The target was large ribosomal subunit protein eL30 from Archaea.

Target sequence: MDMNRSLRQVVQTGEVHFGVRQAKKALKARTAQLIVVPENIPDEILDGIRDISKVPLVRFAGSNFELGTVCGKPFSVSALTIIEAGESDILDSIG

Starting minibinder sequence: MSFAELLKRFEKAEDKEEKRELRARLRVAAEATKGSDDPEIKREREQYAFIEIEAIAEERQEAQ

Predicted structure:
Amino acid sequence: MDMNRSLRQVVQTGEVHFGVRQAKKALKARTAQLIVVPENIPDEILDGIRDISKVPLVRFAGSNFELGTVCGKPFSVSALTIIEAGESDILDSIG
Amino acid sequence: MSFAELLKRFEKAEDKEEKRELRARLRVAAEATKGSDDPEIKREREQYAFIEIEAIAEERQEAQ
């Protein structure tokens, strides 16, 4: 799996939310299938996400700025929530 | 109120106005601790920096 390609595809063809607040919201609503977090996420913030549900969480090998760039956004992405994968194979990362 | 307590309250707050007020107080605490060698303060400052970057990103996203 090419993670950067999979991320670009899920943003372009699937349904995603950006930010920690949106991730927590989707987890509470039980609509999230996967959470992607940047390598530089502080432990306390990561723990706050993990405490909400057992939804799989994967770490992106880069900063929140790099995750934003990979997603094609002009802003940093502190958490990426996958609601629907679309054409992306991103959900294969949790198999 | 300590830096750690402000950070904890910020993480628990759901109201946008409350979060904005807590960020203002966090900014004051971050300025007051600038240059600290205390490892706990350094970790708290890193957590605050991440929070500010997300707040800026949220604003930019809303402008999209």
């Amino acid at each position: 799996m090419d993670m950067n390609r999979s991320l670009r595809q899920v943003v372009q063809t699937g349904e995603v939310h950006f930010g920690v607040r949106q991730a927590k919201k989707a987890l509470k609503a039980r609509t999230a299938q996967l959470i992607v977090v940047p390598e530089n996420i502080p432990d306390e913030i990561l723990d706050g996400i993990r405490d909400i549900s057992k939804v799989p969480l994967v770490r992106f090998a880069g900063s929140n700025f790099e995750l934003g760039t990979v997603c094609g956004k002009p802003f940093s992405v502190s958490a990426l929530t996958i609601i629907e994968a679309g054409e992306s194979d991103i959900l294969d990362s949790i198999g | 109120m300590s830096f750690a307590e402000l950070l904890k309250r910020f993480e628990k707050a759901e109201d946008k106005e409350e979060k904005r007020e807590l960020r203002a107080r966090l900014r004051v605490a971050a300025e007051a601790t600038k240059g600290s060698d205390d490892p706990e303060i350094k970790r708290e400052r890193e957590q605050y920096a991440f929070i500010e970057i997300e707040a800026i990103a949220e604003e930019r996203q809303e402008a999209q």

All structures and changes in binding described here were predicted by computation, and none was measured.

The first variant carried Q47I in helix 3 of the binder, where the glutamine had rested against target residues E44 and I45. Predicted affinity increased, and this became the working design. The isoleucine lay against the target's P42 and E44, while binder E54 gained a hydrogen bond to target S78. A branched nonpolar side chain probably suited the proline ring better than an amide did.

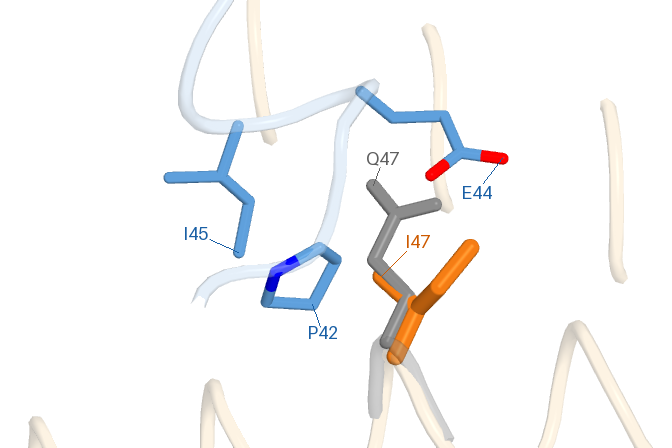
Q47I beside target P42, E44 and I45, with the old side chain in gray, the new one in orange and target residues in blue. The close-ups each come from a single predicted structure, whose polar contacts are dashed; a bond that most other predictions lack is treated as absent in the text.

The next variant combined E14D, in a binder loop, with E58R in helix 3. The two glutamates had formed salt bridges with target K28 and R21, respectively. The predicted loss was large, and neither mutation was kept. The binder could not be placed reliably on the target. Setting an arginine opposite R21 was a plausible cause, although this variant did not separate the two mutations.

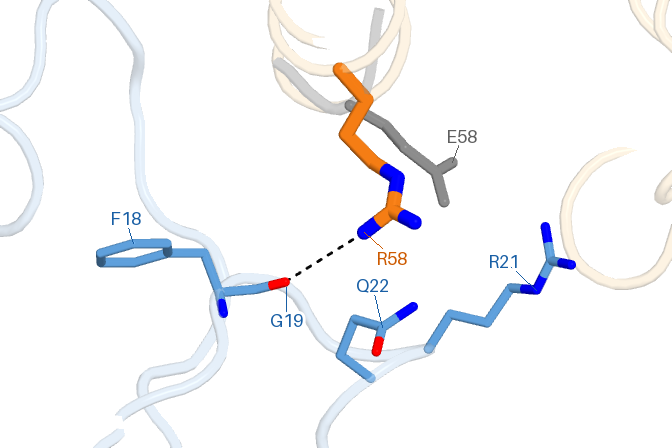
E58R with target F18, G19, R21 and Q22.

In helix 1, E11Y replaced a glutamate that held target K24 through a salt bridge and a backbone hydrogen bond. Predicted binding was much weaker, so the glutamate stayed. The tyrosine retained the backbone bond, made another hydrogen bond to K24 and lay against target K24 and I45. These reasonable-looking contacts did not explain the loss, though the ring may have been too bulky for the site.

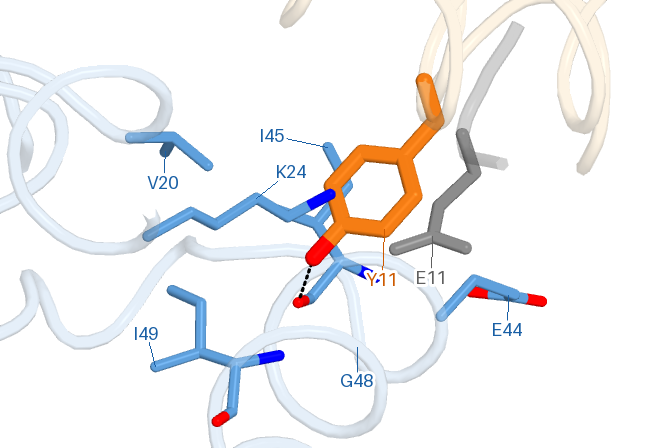
E11Y among target V20, K24, E44, I45, G48 and I49.

K16Q and E54F were tried together. Binder K16, in helix 2, had sat near the similarly charged target R21. E54, in helix 3, had touched target G19 and V20 and formed hydrogen bonds with the V20 backbone and S78. The modelled interface deteriorated sharply, and the pair was dropped. No dependable bound structure emerged. A phenyl ring cannot replace a carboxylate's hydrogen bonds, which made E54F the likelier cause without clearing K16Q.

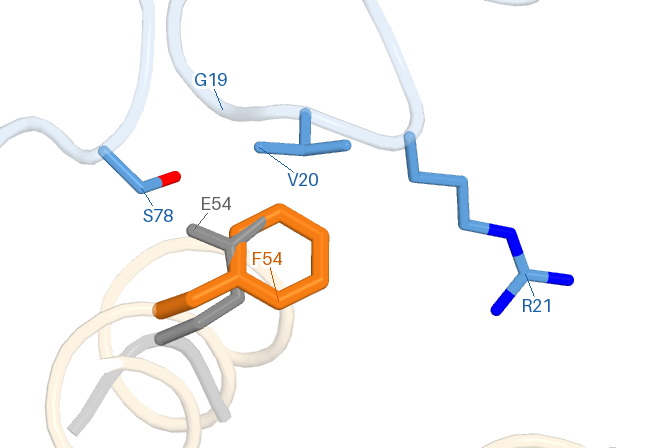
E54F with target G19, V20, R21 and S78.

Near the end of helix 3, E62Y removed a glutamate that formed a salt bridge with target R21 in the working design. The mutation was predicted to be very harmful and was not kept. With the binder's position uncertain, no contacts could be assigned to the tyrosine. The result suggested that negative charge near R21 helped to seat this end of the helix.

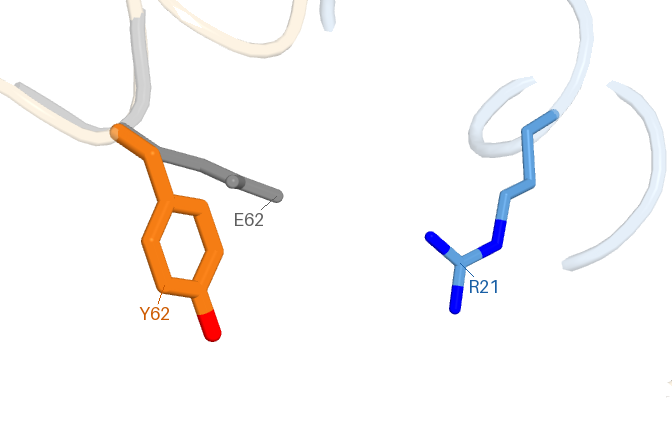
E62Y next to target R21.

Q61M changed the neighboring binder residue, a glutamine lying against the target's aromatic F18 and F75. Predicted affinity decreased, leaving the working design as it was. Methionine touched the same two rings, and binder R43 gained contact with target E44, so the contacts gave no clear reason. The polar amide may have been better suited to a partly exposed position.

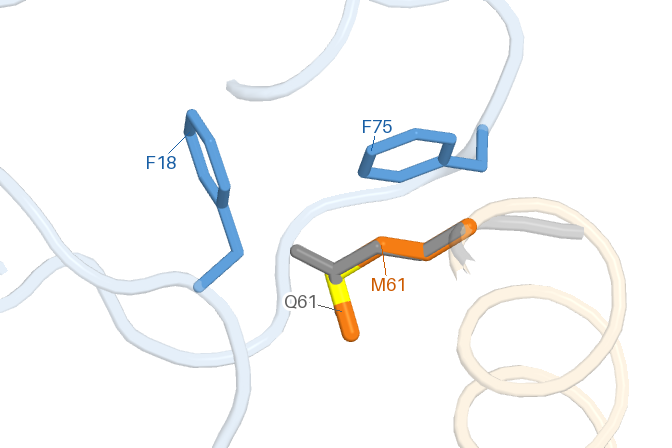
Q61M with target F18 and F75.

Another variant paired D15E with R60I. Binder D15, in a loop, had no lasting contact with the target, whereas R60 in helix 3 leaned on target F75 and hydrogen-bonded to the backbone of P74. The result was a predicted gain, and both mutations entered the working design. E15 remained unengaged, and I60 kept the F75 contact without the hydrogen bond. Nonpolar packing on that ring may have been worth more than the bond, but neither mutation was tested alone.

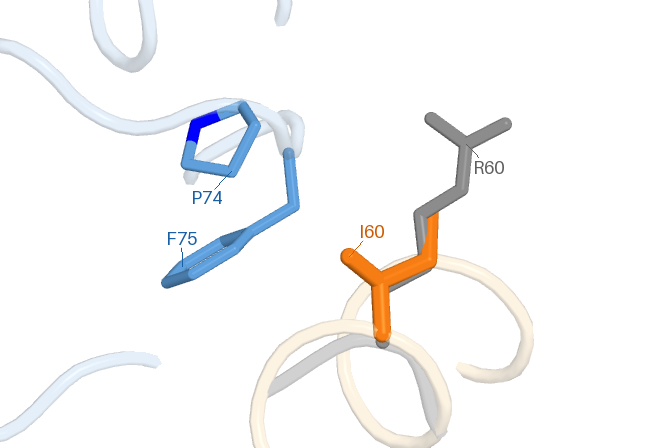
R60I beside target P74 and F75.

E54D shortened the binder's acidic side chain that touched target G19 and V20 and hydrogen-bonded to the V20 backbone and S78. The modelled interface improved, and the mutation was carried forward. Aspartate preserved the backbone bond and rested against V20 and S78, giving up the G19 contact and the S78 hydrogen bond. Binder F50 also regained a contact with target P38 that had lapsed with Q47I. The shorter acid probably anchored the helix while letting it settle more snugly.

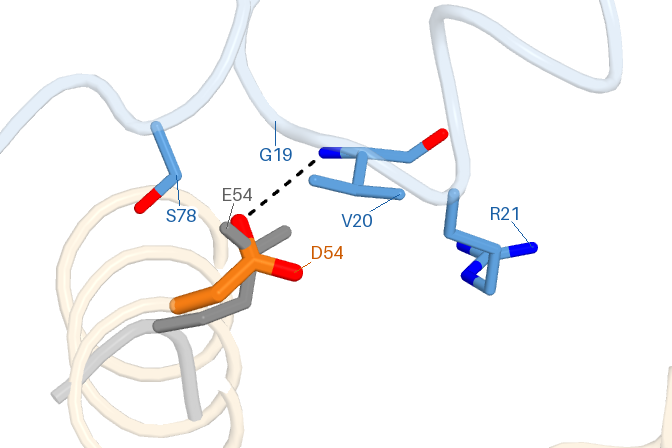
E54D with target G19, V20, R21 and S78.

F50T came with Q64I. Binder F50, in helix 3, had filled a site lined by target P38, N40, I41, P42, I45, N64 and S78, while the binder's terminal Q64 only grazed target P74 and F75. Predicted affinity decreased steeply, and the variant was set aside. Threonine reached just V20 and I45, and I64 made no stable contact. Other contacts shifted, and the salt bridge from binder E14 to target K28 disappeared. Removal of the large ring was the likeliest explanation, though the second mutation could have contributed.

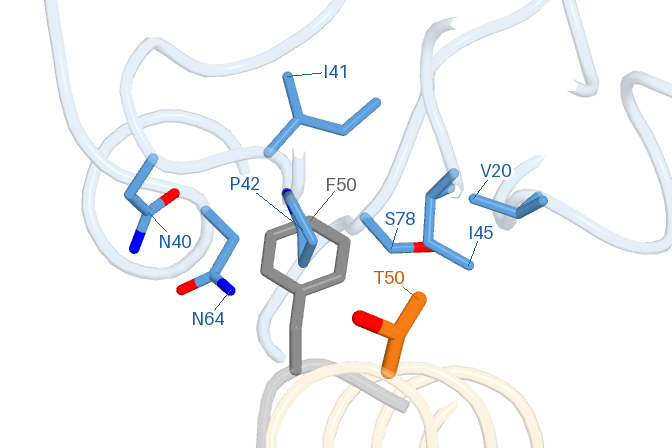
F50T among target V20, N40, I41, P42, I45, N64 and S78.

F50A altered the same phenylalanine on its own, within the target site running from P38 to I45 and across to N64 and S78. A large predicted loss followed, and F50 was retained. Alanine touched only target P42, while binder I47 and I53 lost their contacts with target P42 and F65, respectively. This single mutation implied that the ring both filled the site and helped position its neighbors.

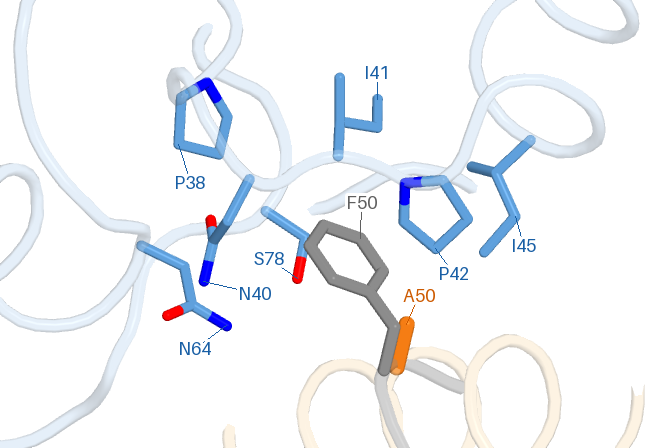
F50A among target P38, N40, I41, P42, I45, N64 and S78.

E58R was then combined with Q64E. Binder E58 had been paired with target R21 in a salt bridge, and Q64 had brushed target P74 and F75. Predicted binding was far weaker, and both mutations were discarded. The new arginine sat close to R21, while E64 only skimmed P74. Both variants containing E58R had now fared very poorly, which pointed to an attraction turned into repulsion.

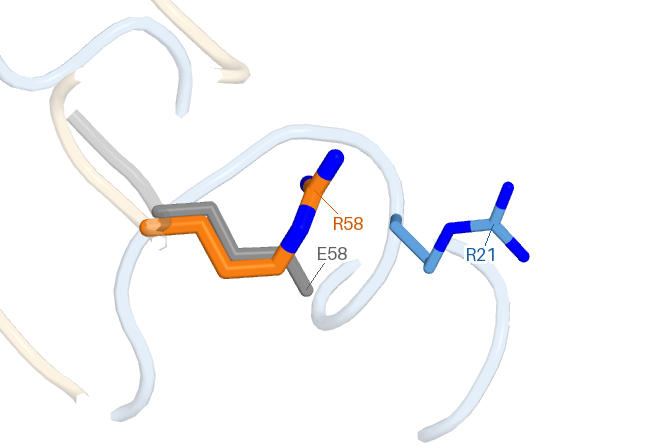
E58R opposite target R21.

Q61F put an aromatic ring in place of the binder glutamine that contacted target F18 and F75. The modelled interface deteriorated severely, so the working design kept Q61. The prediction gave no trustworthy bound arrangement to inspect. Taken with Q61M, this suggested that greater hydrophobicity did not help here despite the aromatic partners, and that a rigid, bulky side chain was especially hard to accommodate.

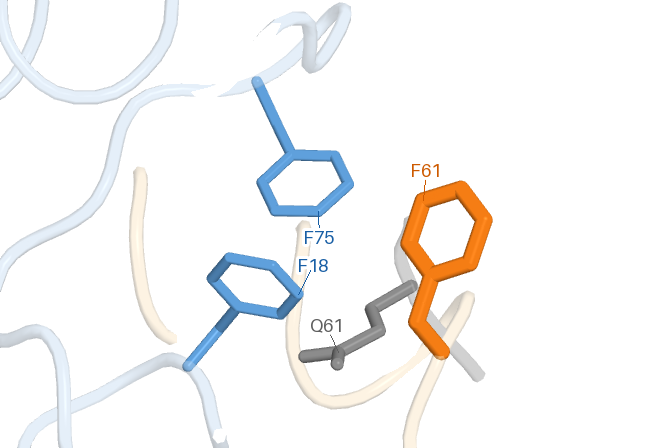
Q61F with target F18 and F75.

E11V and Y48V were introduced together. Binder E11 had formed a salt bridge with target K24, and Y48 in helix 3 had no persistent target contact. Predicted binding was stronger, and the working design took both mutations. V11 made a backbone hydrogen bond to K24, while V48 stayed out of contact. Binder L7 now met target E44 and binder I51 met target I45, as I47 withdrew from both and F50 from I45. The salt bridge was evidently dispensable here. Smaller side chains may have allowed a better packing arrangement, but the credit could not be divided between them.

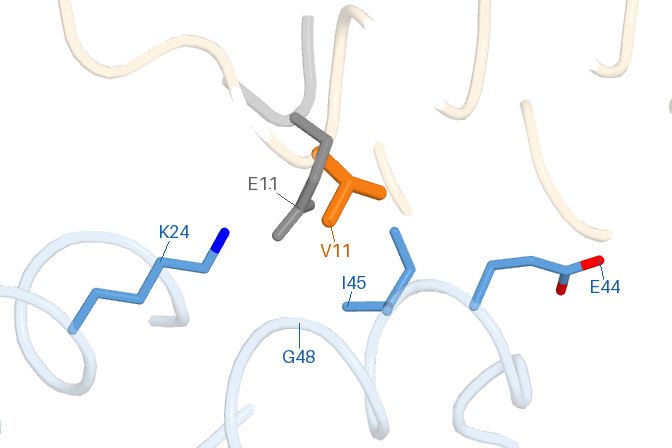
E11V near target K24, E44, I45 and G48.

The following variant joined K16Y to F50S. Binder K16 had lain against target R21, and F50 against target P38, N40, I41, P42, N64 and S78. The combination was predicted to be harmful and was not adopted. Tyrosine scarcely reached R21, and serine contacted only P42. Binder D54 lost its hydrogen bond to the target V20 backbone, although new ones formed from D54 to target S78 and from binder Q61 to the target F18 backbone. As with the other small residues at position 50, an underfilled site was the probable problem.

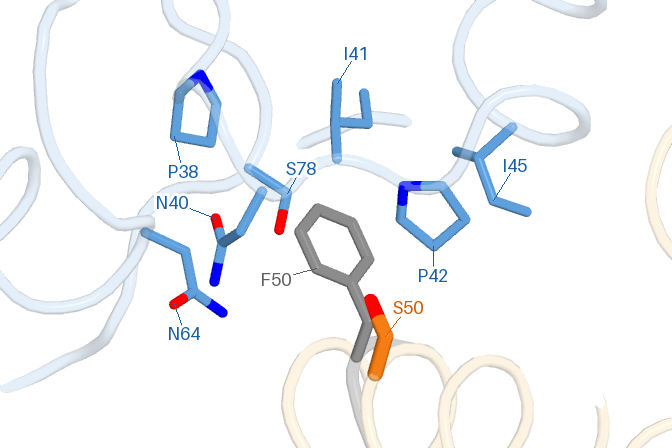
F50S among target P38, N40, I41, P42, I45, N64 and S78.

F3L in helix 1 and A55G in helix 3 changed two binder residues with no regular target contact. Predicted affinity decreased, and neither was retained. The new residues also stayed clear of the target, but binder L7 lost target E44 while binder I47 returned to E44 and I45. The cause was presumably indirect, since glycine tends to destabilize helices and a smaller residue at position 3 could have loosened the binder's own packing.

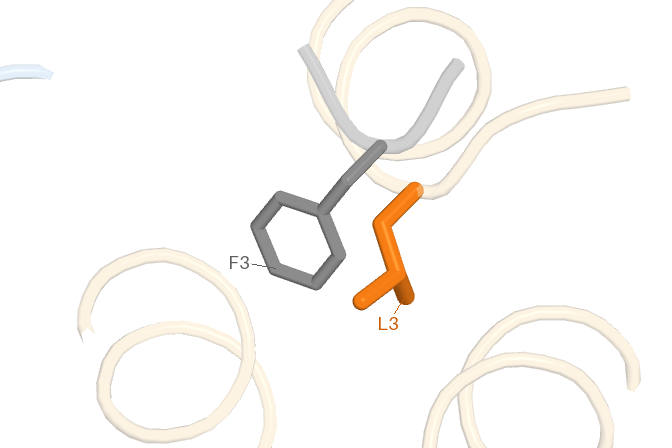
F3L in the binder, with no target residue near enough to be drawn.

E14D was next paired with A57S. Binder E14 had made the salt bridge to target K28, and A57 in helix 3 had rested on target F75. The pair was predicted to be harmless but brought no clear gain, so the working design was unchanged. Aspartate maintained the salt bridge, and serine kept the F75 contact while hydrogen-bonding to the target S76 backbone. Binder Q61 also bonded to the target F18 backbone. The added bonds may only have repaid the cost of removing water from polar groups. Tolerance of E14D here further implicated E58R in their earlier pairing.

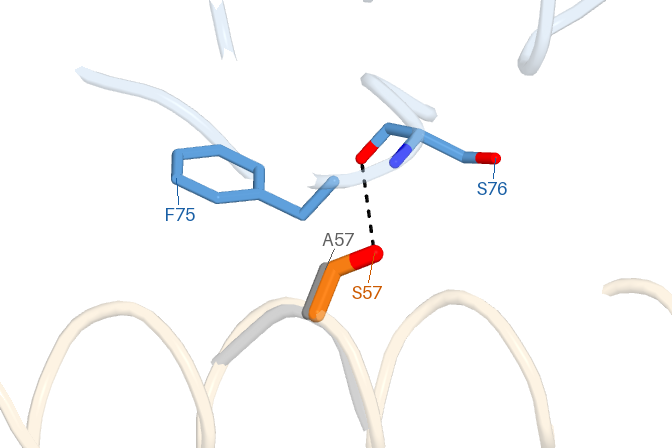
A57S beside target F75 and S76.

In helix 2, K19T replaced a binder lysine that lay close to the positive charge of target K24. The outcome was a predicted loss, and the lysine remained. Threonine made no consistent target contact. Binder L7 lost target E44, binder I47 regained E44 and I45, and binder E14 pressed against target K28. Removing an apparent repulsion therefore did not help, perhaps because a β-branched threonine suited the helix less well.

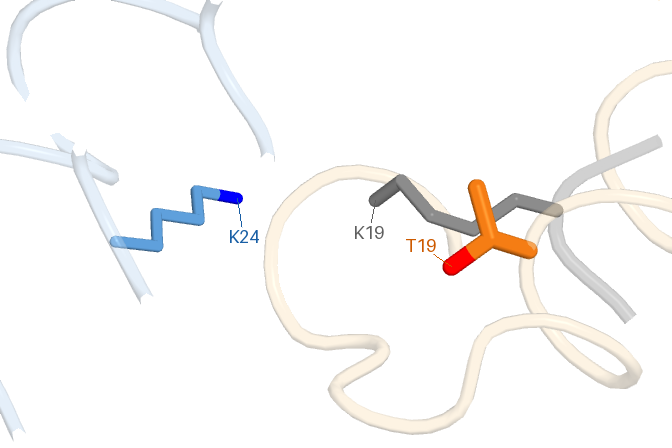
K19T near target K24.

I53A trimmed a binder residue in helix 3 that by then made only glancing contact with target N64 and S76. Predicted affinity was essentially unchanged, and the mutation was not carried forward. Alanine made a backbone hydrogen bond to S76, and binder V11 gained contact with target E44. The isoleucine side chain apparently contributed little in this setting.

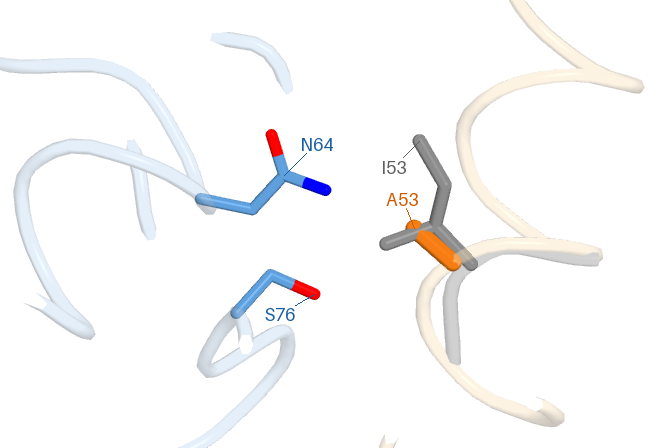
I53A with target N64 and S76.

The best design overall carried E11V, D15E, Q47I, Y48V, E54D and R60I. Its predicted binding was much stronger than that of the starting design, and its interface was modelled with confidence.

Final sequence: MSFAELLKRFVKAEEKEEKRELRARLRVAAEATKGSDDPEIKREREIVAFIEIDAIAEEIQEAQ

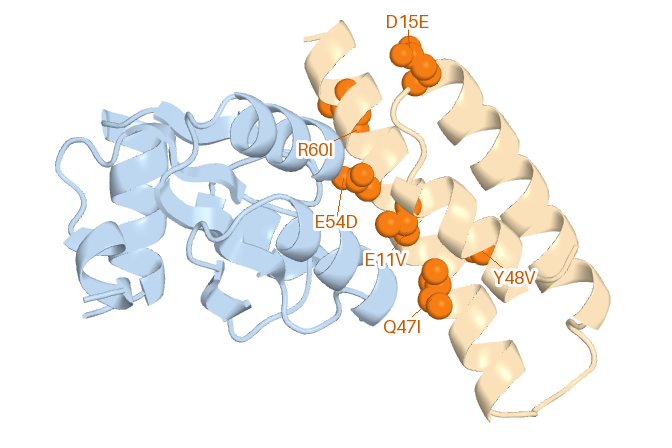
The whole final complex, with the target in pale blue, the binder in pale orange and side chains that differ from the start as orange spheres.

The predictions favored an interface built mainly on binder helix 3. Position 50 called for a large hydrophobic side chain, here phenylalanine, in the site formed by target P38, N40, I41, P42, N64 and S78. Position 54 suited an acid bonded to the target V20 backbone, with aspartate preferred to glutamate, and glutamates at 58 and 62 complemented target R21. Isoleucine was favored at 47 against target P42, and glutamine at 61 against target F18 and F75. Isoleucine at 60, on F75, and valine at 11, by target K24, each arrived in a favorable pair of mutations. Around this core, binder L7 and R43 engaged target E44, binder F10 and I51 covered target I45, and either acid at 14 could pair with target K28.

The predictions disfavored variants with a small residue at binder position 50, arginine at 58, methionine at 61, or an aromatic ring at 11, 54, 61 or 62. They also gave reason for caution with weaker helix formers, such as threonine at 19 or glycine at 55. Extra hydrogen bonds or the removal of a nearby like charge did not reliably raise predicted affinity, and every predicted gain kept both the phenylalanine at 50 and an acid at 54.